Designing a minibinder against the RelE toxin

A methionine lay partway along a helix of the target, with a valine and an alanine toward one end and acidic side chains toward the other. This surface belonged to the addiction module toxin RelE from Lentisphaerota, and a 70-residue minibinder faced it with its first two helices.

Target sequence: MKKKQYLEFPKLKEFLAGQSVEINAEYMRITDELEQEGKLEYPQGEKVEKDLFAIRIISAGNVRVFYVYAIQDRIYGIHGYVKKTQTIPQKELEYARKIVRELKRQGAL

Starting binder sequence: MTPEEHREAPRALFRKVMRLVDRIGRIVRSAADAAENQRLATAFVKAFQADDLARQRELERQLLELERRQ

Structure prediction before any mutation:
Amino acid sequence: MKKKQYLEFPKLKEFLAGQSVEINAEYMRITDELEQEGKLEYPQGEKVEKDLFAIRIISAGNVRVFYVYAIQDRIYGIHGYVKKTQTIPQKELEYARKIVRELKRQGAL
Amino acid sequence: MTPEEHREAPRALFRKVMRLVDRIGRIVRSAADAAENQRLATAFVKAFQADDLARQRELERQLLELERRQ
Repeated sequence: MKKKQYLEFPKLKEFLAGQSVEINAEYMRITDELEQEGKLEYPQGEKVEKDLFAIRIISAGNVRVFYVYAIQDRIYGIHGYVKKTQTIPQKELEYARKIVRELKRQGAL
Repeated sequence: MTPEEHREAPRALFRKVMRLVDRIGRIVRSAADAAENQRLATAFVKAFQADDLARQRELERQLLELERRQ
């Protein structure tokens, strides 16, 4: 019995479609754990800031997937990017923050 | 059916197909069949992310046939 349900935004699915089979397999294993346990531990998961978290795909590649906890035991995967530097690119952060604000405005969080 | 319920069935299919791809990878006897396994796996991931269930099922069938002829 899983504790939460993981759902993906369309643009995230488009990003994942462009990633290797191995990245997608690791991603699915991590999101299975996220659903079963309702949370992730380091190193697969991290809290980026208040209301914003990231999946860390580190064995098959270097990919990050932003996600948020929502109402009704849902988790939304909202944005993925290839990690090329130690810091999160501001563009990726601002995009994720925009989605978080919209979800809050809709009462989904 | 909600999006959440629909997605649960595709996740199960994804896991099944990835196990099938791994199993084929351990038993293939030719470079051509190994390349076909990878081609089908890549196509499956694209179909999965596009929510194309019919294509996912067809690729599963092709992978099963690849396994059978080893």

All structures and outcomes described here were computed, and none was checked by experiment.

At the start, the binder's first helix laid F14 against target N24, A25 and M28, while its R11 and R15 reached the acidic patch formed by target D32 and E35. The second helix set A41 and V45 against target V21, and F48 against target M28. Each new design was made from the best one so far, called the baseline, and compared with it.

Design 1. Changing Q to W at position 49, in the binder's second helix, was predicted to boost binding. The glutamine had formed hydrogen bonds with target K13 and N24 and rested against L16 and A17. Tryptophan kept the bond to N24 and spread across target E8, K13, L16, A17, Y27 and M28. Its large ring probably helped by covering more surface while still offering a hydrogen bond donor. Binder R11 also gained a salt bridge to target E8 but stopped packing against M28. This design became the baseline.

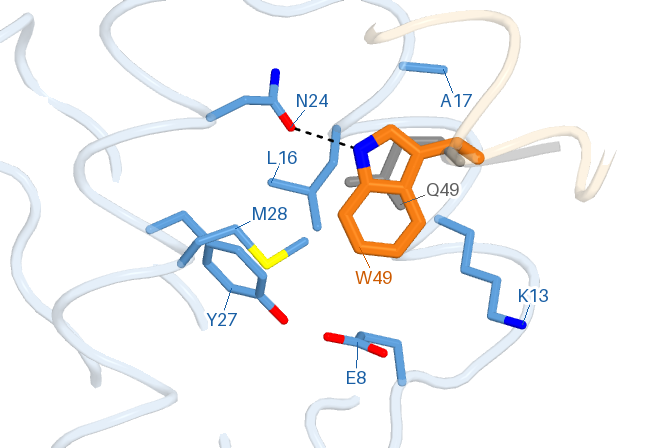
Q to W at position 49, with the old side chain in gray, the new one in orange, and target E8, K13, L16, A17, N24, Y27 and M28 in blue. Each close-up shows one of several predicted models, with close polar atoms joined by dashes; the text follows the consensus of the predictions, so the two can differ.

Design 2. Computed binding stayed about level after a change of E to D at position 4, in the first helix. The glutamate had only grazed target K2, and the shorter aspartate made no lasting contact. There was apparently little to lose, and the baseline was kept.

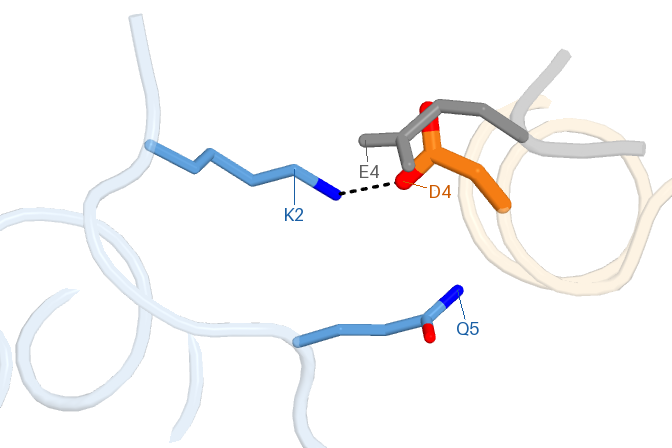
E to D at position 4, with target K2 and Q5.

Design 3. A change of F to D at position 48, in the second helix, gave a far poorer predicted binder. The phenylalanine ring had lain against target M28, a natural partner for an aromatic group. With aspartate the binder could not be placed reliably, so its new contacts were unknown. A short, charged side chain was probably a poor match for the nonpolar methionine. Binder F48 was retained.

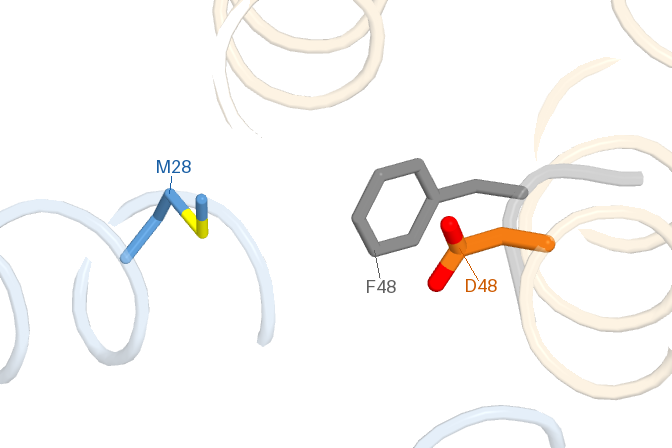
F to D at position 48, with target M28.

Design 4. Reversing a charge in the first helix, K to E at position 16, left predicted binding essentially unchanged. Neither side chain held any steady contact with the target, which likely explained the indifference to charge. The change was not carried forward.

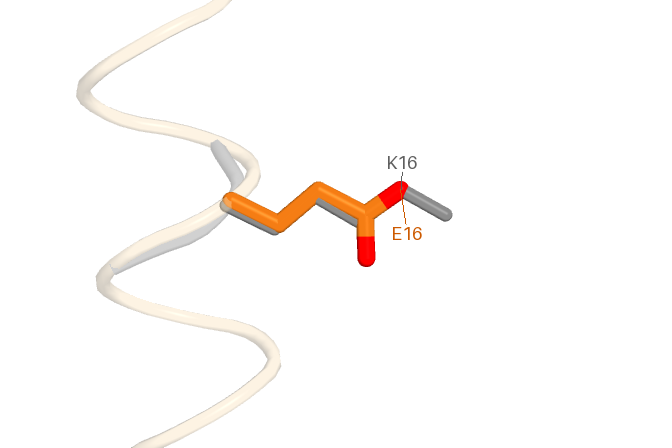
K to E at position 16, with no target residue near enough to be drawn.

Design 5. With P to R at position 10 and G to K at position 25, both in the first helix, computed binding went up. The glycine had made no steady contact, whereas the lysine formed a salt bridge with target E22. Position 10 engaged the target neither before nor after, although replacing proline, like replacing glycine, may have steadied the helix. Binder R11 regained its packing against target M28 as binder W49 lost its own. The contributions of the two changes could not be separated, and both entered the baseline.

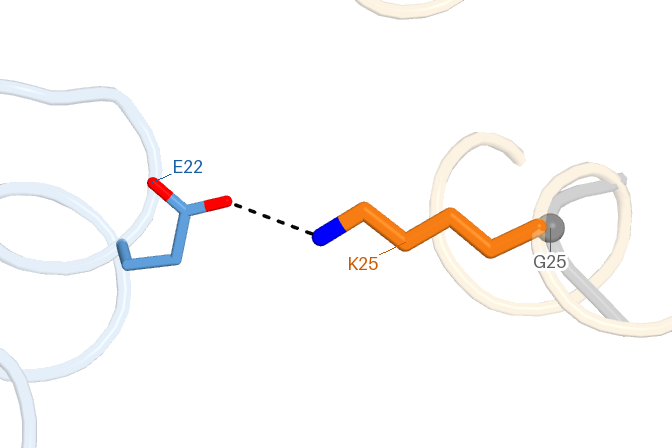
G to K at position 25, with target E22.

Design 6. Pairing E to Q at position 8 with K to R at position 46 made little difference to predicted binding. In the first helix, glutamine gave up a salt bridge to target K2 while still touching it, and replaced a like-charge encounter with target E35 with a hydrogen bond. In the second, arginine lost the lysine's hydrogen bond to the backbone of target A17. Gains and losses may have cancelled, and neither change was kept.

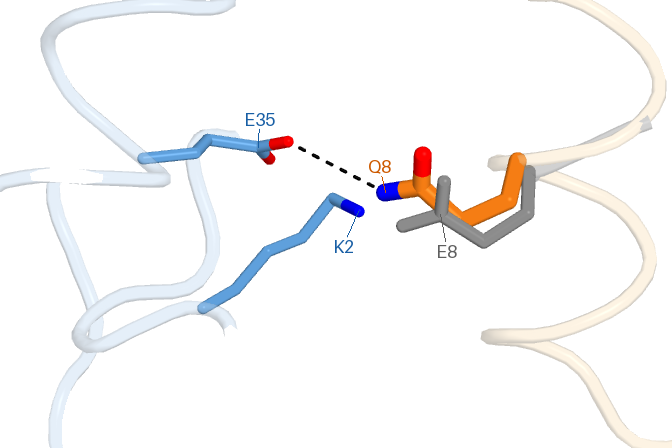
E to Q at position 8, with target K2 and E35.

Design 7. The design with E to S at position 4 was about as good a predicted binder as the baseline. By this stage the glutamate formed a salt bridge with target K2 and a hydrogen bond with Q5, whereas serine merely brushed Q5. These polar contacts near the binder's tip seemed to be worth little, perhaps because water competed for them. The baseline stood.

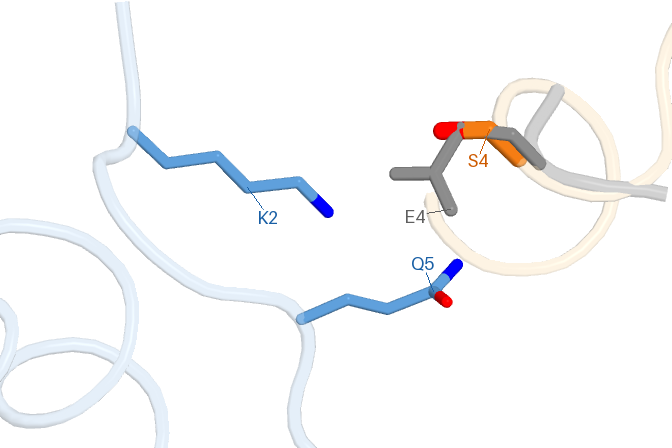
E to S at position 4, with target K2 and Q5.

Design 8. Changing A to L at position 41, in the second helix, was predicted to diminish binding. Leucine touched target V21 as alanine had, but binder M18 lost its contacts with target V21 and A25, and binder R11 lost its hydrogen bond to the backbone of target M28. New contacts from binder R7 to target L7 and from binder D51 to target K13 did not make up the difference. The larger side chain probably crowded a close-fitting spot, and alanine was retained.

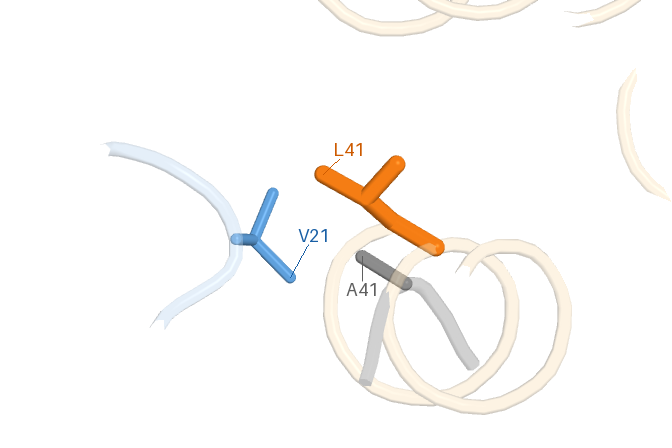
A to L at position 41, with target V21.

Design 9. Computed binding held steady with Q to N at position 38, in the second helix. The glutamine had only skimmed target V21 and E22, and the shorter asparagine had no lasting contact. Binder D51 formed a salt bridge with target K13, without evident benefit. The change was set aside.

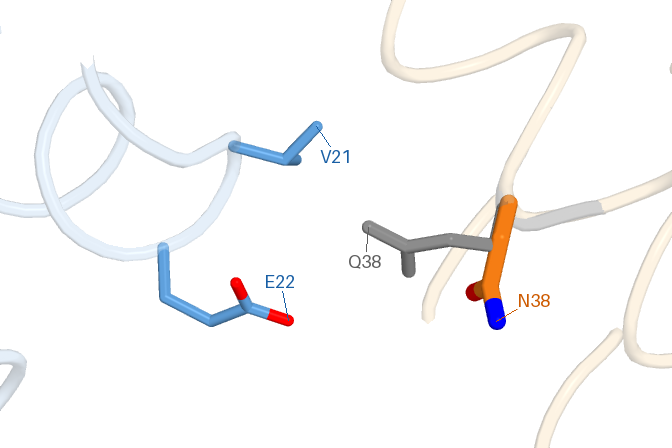
Q to N at position 38, with target V21 and E22.

Design 10. A change of A to S at position 41 was predicted neither to boost nor to diminish binding. Serine still sat against target V21, and binder M18 kept its contacts, although binder R11 again lost its bond to the backbone of target M28. Set beside the leucine result, this suggested that small size mattered more here than nonpolar character. Alanine remained in the baseline.

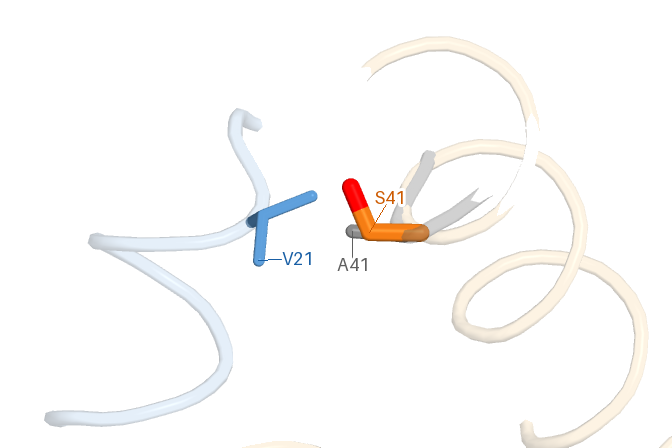
A to S at position 41, with target V21.

Design 11. Computed binding went down sharply when V to R at position 45 was combined with F to L at position 48. The valine had fitted against target V21 and N24, while arginine lay along target S20 and V21 and bonded to the backbone of Q19. Leucine scarcely reached target M28, where the phenylalanine had rested, and binder A41 came away from target V21. Despite some new contacts elsewhere, the second helix appeared to have lost its close fit. Either change could have been responsible, and both were discarded.

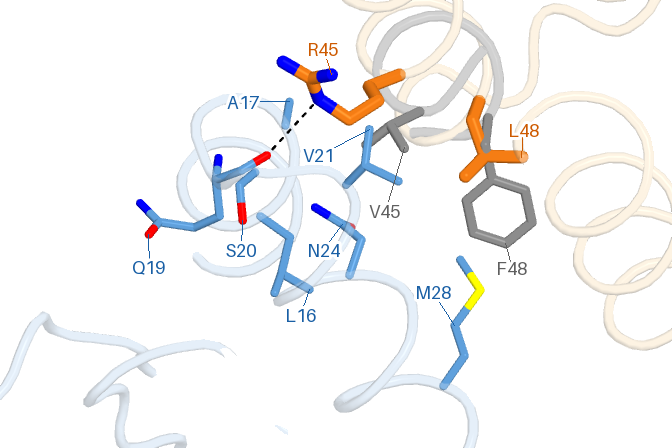
V to R at position 45 and F to L at position 48, with target residues including Q19, S20, V21, N24 and M28.

Design 12. Changing F to V at position 14, in the first helix, produced a much poorer predicted binder. The ring had spanned target N24, A25 and M28, but valine made only glancing contact with M28. Fresh contacts from binder M18, V45 and W49 did not compensate. Since valine is also nonpolar, the position probably needed the reach and broad face of the ring, which was retained.

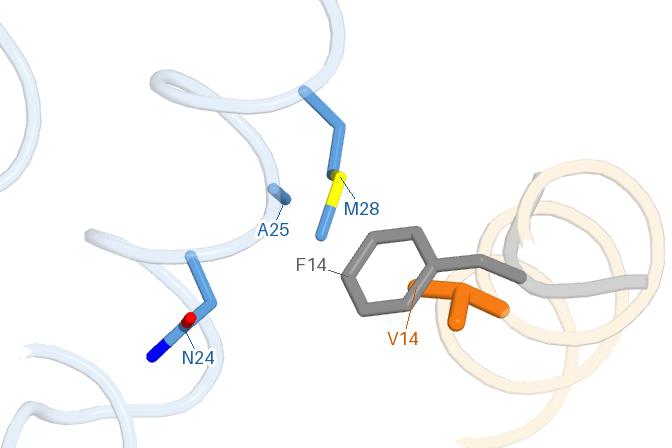
F to V at position 14, with target N24, A25 and M28.

Design 13. Together, R to L at position 7 and Q to N at position 38 left computed binding about where it was. In the first helix, the arginine had touched target Q5, bonded to the backbone of Y6 and paired with E35, but it also lay near the like charge of K2. Leucine only grazed target Y6 and L7, and the asparagine again fell short of target V21 and E22. Relief of repulsion may have offset the lost bonds. Neither change was adopted.

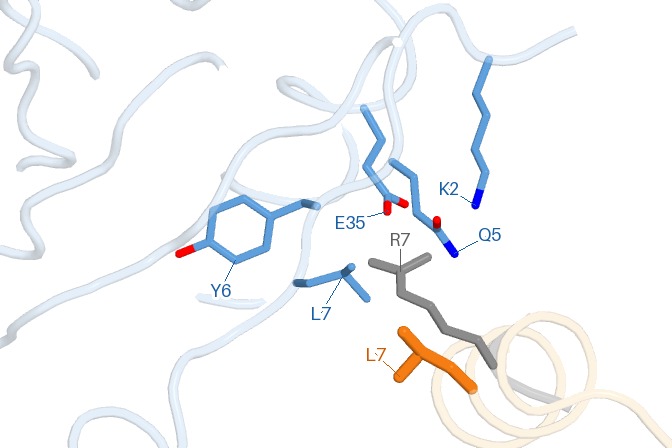
R to L at position 7, with target K2, Q5, Y6, L7 and E35.

Design 14. Predicted binding hardly moved with R to D at position 11 and R to H at position 15, both in the first helix. Binder R11 had formed salt bridges with target D32 and E35 and hydrogen bonds with T31 and the M28 backbone. Aspartate still touched M28 but put a negative charge beside those acids. Histidine replaced the salt bridge from binder R15 to target D32 with a hydrogen bond and also met M28. New salt bridges from binder R7 and R10 to target E8 may have compensated, but the contacts did not fully explain this tolerance. The baseline was unchanged.

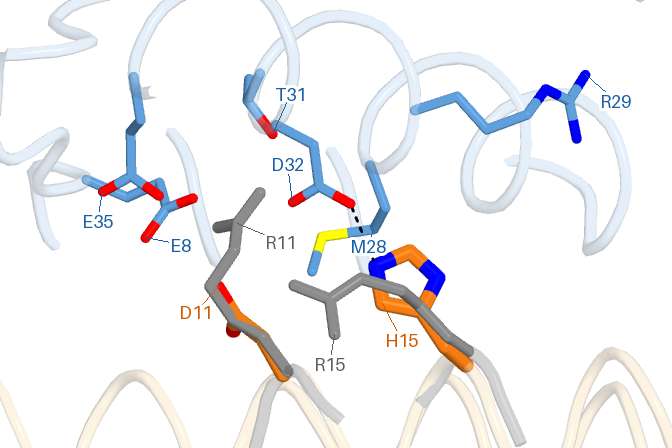
R to D at position 11 and R to H at position 15, with target E8, M28, R29, T31, D32 and E35.

Design 15. A change of E to N at position 4 gave a comparable predicted binder. Asparagine kept the hydrogen bond to target Q5 and lost the salt bridge to K2. As with aspartate and serine, the result implied that little depended on this position, and the glutamate stayed.

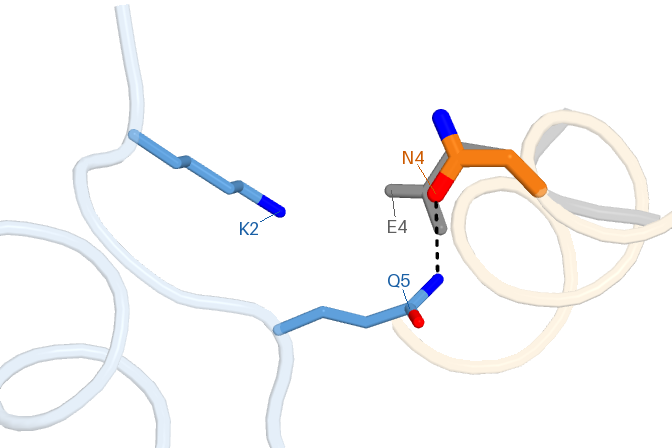
E to N at position 4, with target K2 and Q5.

Design 16. Combining E to H at position 8 with A to Y at position 41 was predicted to diminish binding. Histidine lost the salt bridge to target K2 and found no steady partner. Tyrosine remained against target V21, but binder M18 left V21 and met target R29, while binder F14 lost target A25. The resemblance to the leucine design pointed to crowding at position 41, although a cost from the histidine could not be excluded. Both changes were dropped.

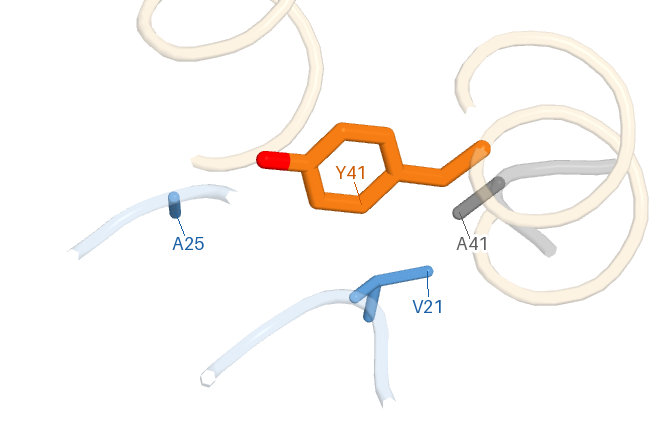
A to Y at position 41, with target V21 and A25.

Design 17. After F to R at position 14 and K to R at position 46, computed binding went down steeply. Where the ring had covered target N24, A25 and M28, binder R14 lay along target M28, R29 and D32, forming a salt bridge with D32. The binder shifted on the target, and its R7 lost bonds to target Y6 and E35. Binder R46 again lacked the bond to the backbone of target A17, but it had been tolerated in design 6, so loss of the ring was the likelier cause. Neither change was kept.

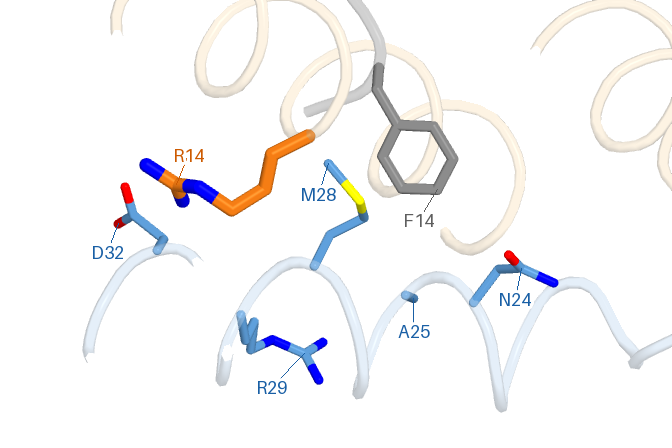
F to R at position 14, with target N24, A25, M28, R29 and D32.

The best overall was design 5, a far better predicted binder than the start, with a confidently modelled interface. It carried P to R at position 10, G to K at position 25 and Q to W at position 49.

Final binder sequence: MTPEEHREARRALFRKVMRLVDRIKRIVRSAADAAENQRLATAFVKAFWADDLARQRELERQLLELERRQ

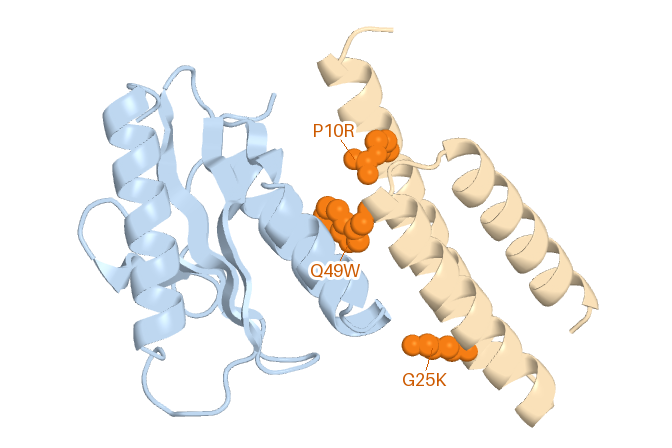
The final complex, with the target in pale blue, the binder in pale orange and the side chains that differ from the start as orange spheres.

For this target, the predictions favored a binder with an aromatic center: F14 over target N24, A25 and M28, F48 against target M28, and W49 across the patch around target K13, L16, A17 and Y27. Beside target V21 they favored a small residue at binder position 41, either alanine or serine, with nonpolar M18 and V45 completing the fit. Binder R10 and K25 were favored as a pair, with the lysine facing target E22.

The polar rim was more forgiving in the predictions, and binder positions 4, 7, 8, 11, 15, 16, 38 and 46 all accepted changes, some tested only in pairs. The changes to avoid were those that replaced the rings at positions 14 and 48 with smaller or charged side chains, added bulk at position 41 or, less certainly, put arginine at position 45.